# Substitution trials on a nanobody against a Cognatishimia universal stress protein

Target, the universal stress protein from Cognatishimia (possibly a single domain of it): MYAHILMPVSLDEGADLAPKLAVARQLAGEDARVTLLHVMGNIPEYASSYLPHGYQDETRAQIESALTEIGGSLSNVEGVVLNGKPVQVIPDFARSKDVDCVILSVSPESRRELKSVETIAQLLRQLNCAVHILR

Starting nanobody, numbered sequentially along the chain: QVQLVETGGGLVQPGGSLRLSCTASGFIFRVREMTWYRQAPGKQRELVAVIFLLRGITNYTDSVRGRFTISRDNTKNMVYLQMNSLKPEDTAVYYCNVGGRDSWGQGTQVTVSS

All structures and binding effects described here were computed, not measured.

## Trial 1: F27Y and V50I

The starting nanobody served as the initial baseline. Its Phe27, in CDR1, rested against target Asp12, while its Val50, in CDR2, made no lasting contact. As a result of F27Y and V50I, predicted affinity decreased sharply.

No reliable bound structure emerged, and both substitutions were dropped. Each enlarged a side chain only modestly, by a hydroxyl or a methyl group, and their effects could not be separated.

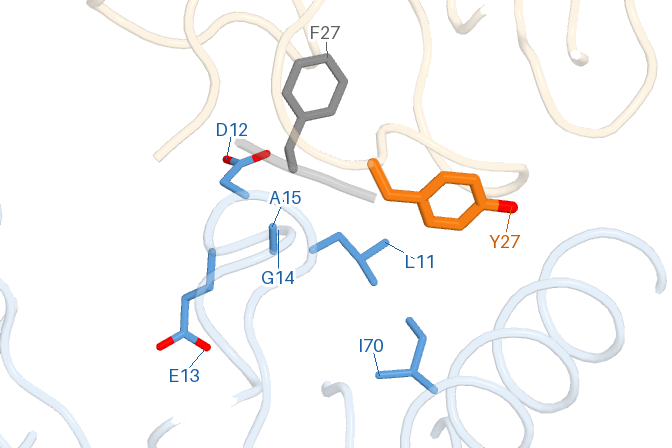
F27Y, with the variant laid onto the earlier pose near target Leu11, Asp12 and Ile70; the old side chain is gray, the new one orange and target residues blue. These views use one predicted model apiece and draw its polar contacts as dashes; the text counts only contacts that most of the models share.

## Trial 2: T35R and F52I

Binder Thr35, in CDR1, had no stable partner, and Phe52, in CDR2, packed against target Leu51. With T35R and F52I, the modelled hold of the binder on the target loosened.

The variant could not be placed with confidence and was set aside. Isoleucine may have been a poor replacement for a broad aromatic face, or the long, charged arginine may have been hard to accommodate.

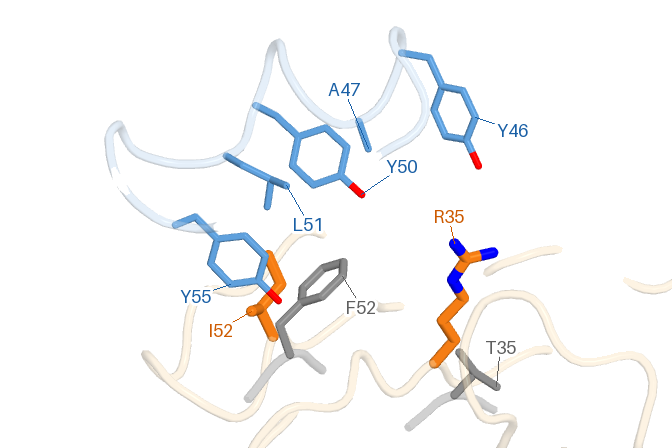
F52I and T35R, shown with target Tyr46, Ala47, Tyr50, Leu51 and Tyr55.

## Trial 3: R32S

Arg32, in the binder's CDR1, lay against target Leu11 and formed a salt bridge with Asp12. With R32S, the predicted association of this binder with the target seemed to deteriorate severely.

The binding position became uncertain, and arginine was retained. Serine has neither the positive charge to pair with aspartate nor the long carbon stem to cover leucine, so this one substitution probably removed both interactions.

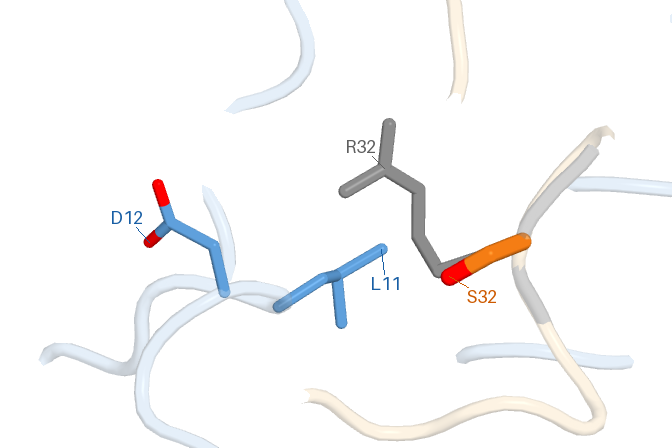
R32S, shown with target Leu11 and Asp12.

## Trial 4: R30Y

Binder Arg30, also in CDR1, touched Ala66 and formed a salt bridge with Glu69 on a target helix. The computed outcome of R30Y for engagement of the target was a large loss.

No dependable pose was found, and the baseline stood. Tyrosine can pack against alanine but offers glutamate no opposite charge, which suggested that the ion pair mattered.

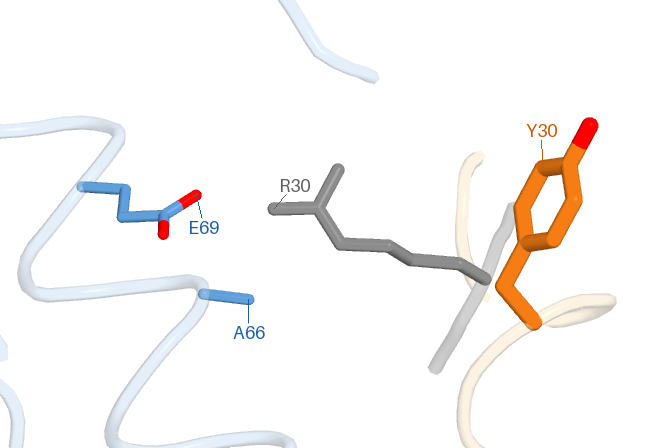
R30Y, shown with target Ala66 and Glu69.

## Trial 5: E33D and R101Q

Binder Glu33, in CDR1, had no consistent contact, while Arg101, in CDR3, packed against target Asp12 and formed a salt bridge with it. Predicted binding affinity following E33D and R101Q turned out higher, and this variant became the baseline.

Asp33 hydrogen-bonded to target Tyr46 and Tyr55 and packed against Tyr46, whereas Gln101 had no regular partner. Binder Val2 now reached Asp12, Thr35 met Tyr46, and Phe52 traded Leu51 for Tyr50. Binder Leu53 and Leu54 lost their backbone hydrogen bonds to Tyr55. The shorter aspartate may have placed its carboxylate well for both tyrosine hydroxyls, although neither substitution was tested alone.

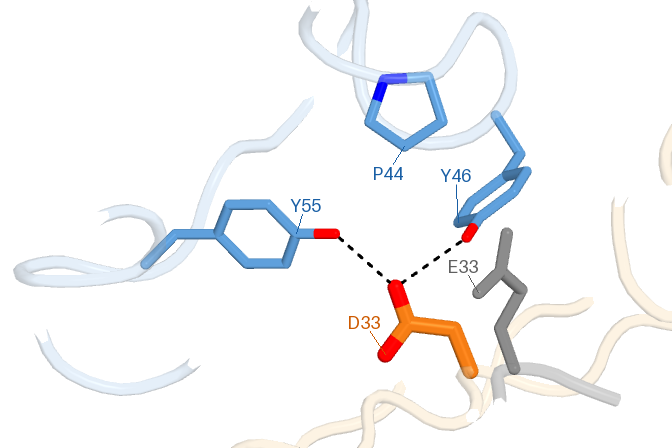
E33D, shown with target Pro44, Tyr46 and Tyr55.

## Trial 6: R30D and L54F

In the new baseline, binder Arg30 still paired with target Glu69, and Leu54, in CDR2, lay against Pro52, Tyr55 and Glu58. As a result of R30D and L54F, predicted affinity decreased, so neither was kept.

Asp30 made no persistent contact. Phe54 kept leucine's partners and added target His53 and Gly54, and binder Asp33 gained packing on Tyr55, but binder Arg55 lost its salt bridge to Glu58. Reversing the charge near Glu69 was probably unfavorable, and the larger ring may have disturbed the neighboring arginine.

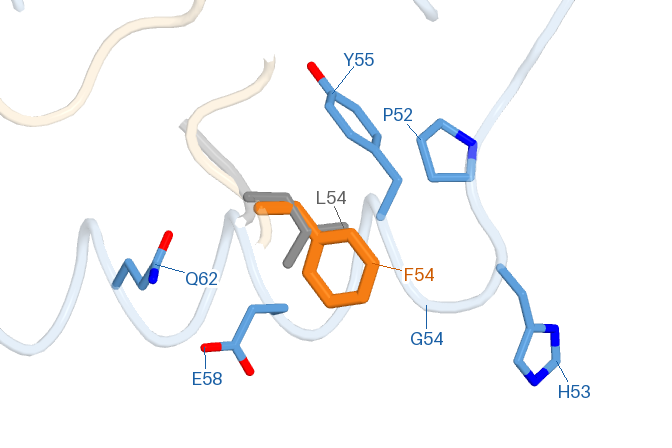
L54F, shown with target Pro52, His53, Gly54, Tyr55 and Glu58.

## Trial 7: T35F and R55K

Binder Thr35 touched target Tyr46, and Arg55, in CDR2, formed the salt bridge with Glu58. With T35F and R55K, the modelled hold of the binder on the target loosened greatly.

The pair gave no trustworthy complex and was discarded. Phenylalanine may have crowded Tyr46. Lysine preserved the charge but lacks arginine's reach and its flat array of hydrogen-bond donors, so either substitution could have been responsible.

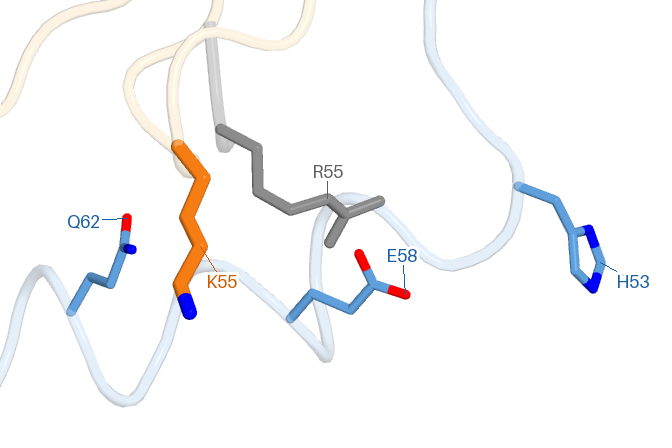
R55K, shown with target His53, Glu58 and Gln62.

## Trial 8: V31Y and R55G

Binder Val31, in CDR1, sat against the hydrophobic target residues Leu11 and Ile63, while Arg55 paired with Glu58. With V31Y and R55G, the predicted association with the target seemed to deteriorate drastically.

The pose was too uncertain to read contacts from, and the baseline remained. Tyrosine may have been too large for valine's niche, while glycine removed the charged side chain and probably made CDR2 more flexible.

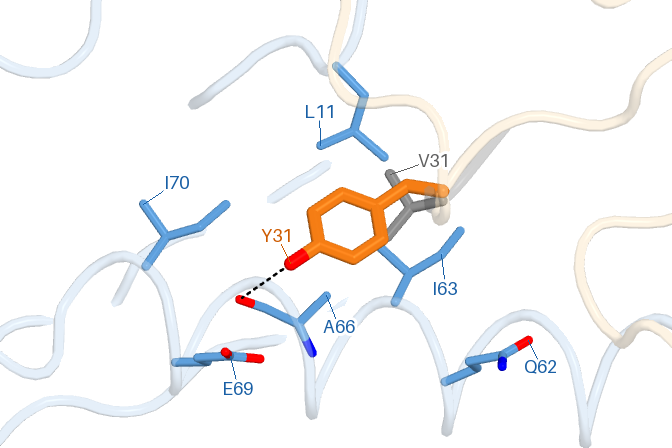
V31Y, shown with target Leu11, Gln62, Ile63 and Ala66.

## Trial 9: R32T and I57Y

Binder Arg32 engaged target Leu11 and Asp12, and Ile57, in CDR2, packed against Tyr50 and Pro52. The computed outcome of R32T and I57Y for engagement of the target was a loss, and both were rejected.

Thr32 held no stable contact, and Tyr57 kept only Pro52. Binder Phe27 shifted from Asp12 to Leu11 and Ile70, while Ile28 lost both Ile70 and its backbone hydrogen bond with Leu11. Together with R32S, this suggested that Arg32 helped seat CDR1, though I57Y may have contributed.

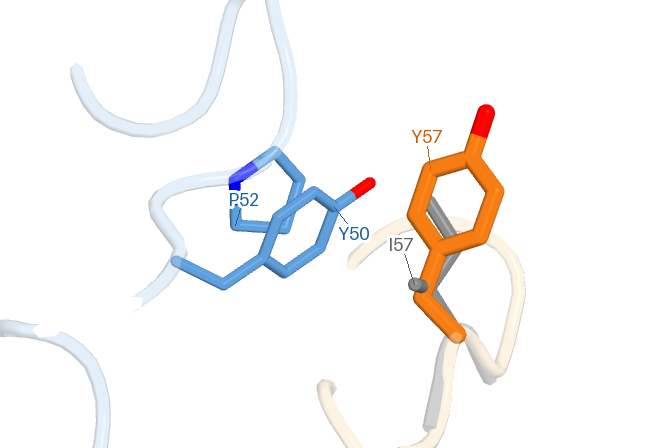
I57Y, shown with target Tyr50 and Pro52.

## Trial 10: R30Y and D33M

Binder Arg30 paired with target Glu69, and Asp33 hydrogen-bonded to Tyr46 and Tyr55 while packing against the former. Predicted binding affinity following R30Y and D33M turned out much lower.

No convincing pose resulted, and the baseline was kept. Methionine was unlikely to replace the carboxylate's hydrogen bonds, but R30Y alone had already fared very poorly, so the cost of D33M remained unknown.

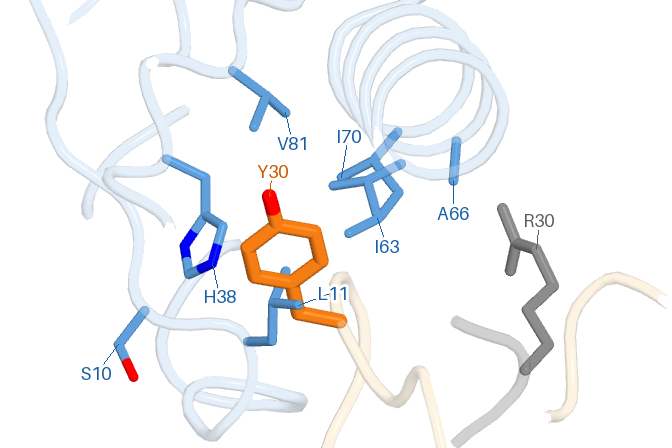
R30Y, with the variant laid onto the earlier pose and target residues including Leu11, Ile63, Ala66 and Ile70 drawn.

## Trial 11: L53P

Binder Leu53, in CDR2, lay against Thr59 and Gln62 on a target helix. As a result of L53P, predicted affinity held roughly steady, and the substitution was not adopted.

Pro53 only grazed target Tyr55. Binder Val31 gained Gln62, Phe52 exchanged Pro52 and Tyr55 for Leu51, and Leu54 regained its backbone hydrogen bond to Tyr55, while Asp33 lost its bond to that tyrosine. The gains and losses appeared to offset each other.

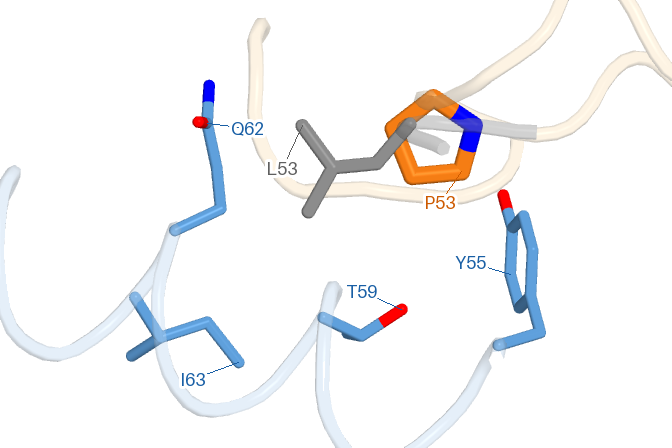
L53P, shown with target Tyr55, Thr59, Gln62 and Ile63.

## Trial 12: F27M and D33G

Binder Phe27 rested against target Asp12, and Asp33 engaged Tyr46 and Tyr55. With F27M and D33G, the modelled hold of the binder on the target loosened considerably.

The variant had no well-defined placement and was dropped. Glycine left no side chain to bond with the tyrosines, and methionine replaced a rigid ring with a flexible chain. Either could have unsettled CDR1.

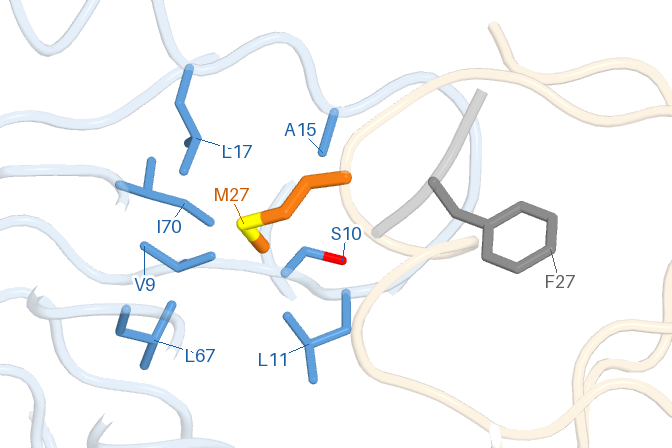
F27M, shown with target Leu11, Leu17, Leu67 and Ile70.

## Trial 13: L54V

Binder Leu54 packed against target Pro52, Tyr55 and Glu58. With L54V, the predicted association with the target seemed to improve greatly, and the variant became the baseline.

Val54 kept Tyr55 and Glu58 but no longer touched Pro52, so the contacts alone did not explain the gain. A compact side chain may have fitted against the helix with less strain, consistent with the poorer showing of the variant carrying phenylalanine here.

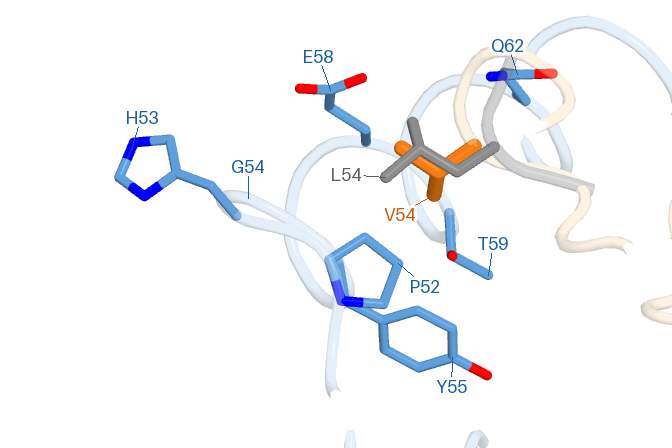
L54V, shown with target Pro52, Tyr55, Glu58, Thr59 and Gln62.

## Trial 14: L53I and G100D

Binder Leu53 contacted target Thr59 and Gln62, and Gly100, in CDR3, only brushed Tyr46. The computed outcome of L53I and G100D for engagement of the target was an improvement, and both were carried into the baseline.

Ile53 preserved the packing and added a backbone hydrogen bond to Gln62. Asp100 stayed marginal to Tyr46, and binder Gln101 lost a hydrogen bond it had by then formed with Asp12. Isoleucine's branching may have positioned the backbone more favorably, but the credit could not be assigned to either substitution.

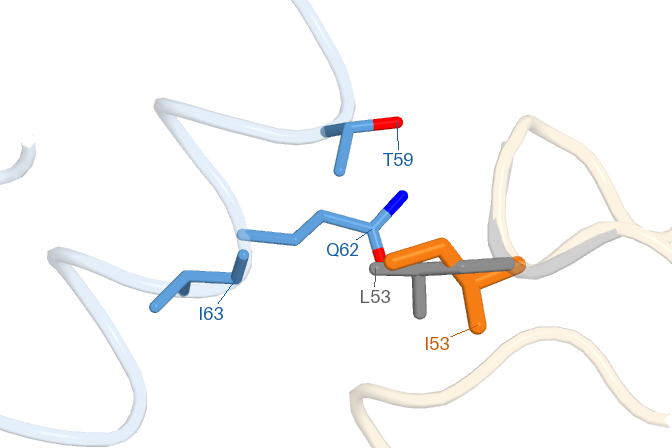
L53I, shown with target Thr59, Gln62 and Ile63.

## Trial 15: R55L

Binder Arg55 formed a salt bridge with target Glu58 and a hydrogen bond to the backbone of His53. Predicted binding affinity following R55L turned out far lower, and arginine stayed.

Leu55 found no lasting partner. A nonpolar side chain could make neither interaction, which probably accounted for the loss. The earlier lysine and glycine variants also fitted a preference for arginine, although each carried a second substitution.

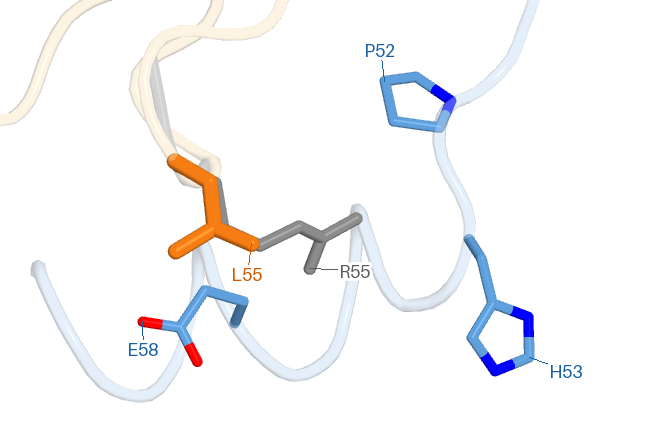
R55L, shown with target Pro52, His53 and Glu58.

## The final design and what the target favored

The best design came from trial 14 and carried E33D, L53I, L54V, G100D and R101Q. Its interface was modelled with confidence, and its predicted binding was far better than that of the starting nanobody.

Final sequence: QVQLVETGGGLVQPGGSLRLSCTASGFIFRVRDMTWYRQAPGKQRELVAVIFIVRGITNYTDSVRGRFTISRDNTKNMVYLQMNSLKPEDTAVYYCNVGDQDSWGQGTQVTVSS

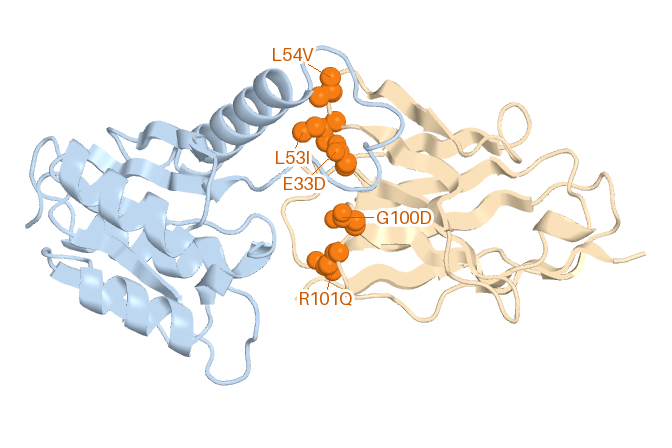
The whole final complex, with the target pale blue, the binder pale orange and the side chains that differ from the start as orange spheres.

The predictions favored an interface carried mainly by CDR1 and CDR2, with arginines at binder positions 30, 32 and 55 facing target Glu69, Asp12 and Glu58. Replacing any one of these alone caused a large predicted loss. Arg101 in CDR3 could be given up, at least alongside E33D.

Around target Leu11, the best model used binder Ile28 and Val31 for hydrophobic packing, with a backbone hydrogen bond from Ile28 and with Phe27 resting on Asp12. The target's tyrosines were met by a short hydrogen-bond acceptor at binder position 33, an aromatic ring at 52, and further packing from Thr35, Leu47, Val50, Ile57 and Asn59. Against the helix bearing Tyr55 to Gln62, the predictions favored compact, branched side chains: clearly valine at binder position 54 and, less certainly, isoleucine at 53.

Above all, the predictions argued against removing the three paired arginines. They also cautioned against added bulk at binder positions 31, 35, 54 and 57 and against replacing Phe27, Asp33 or Phe52, although those warnings rested on paired substitutions.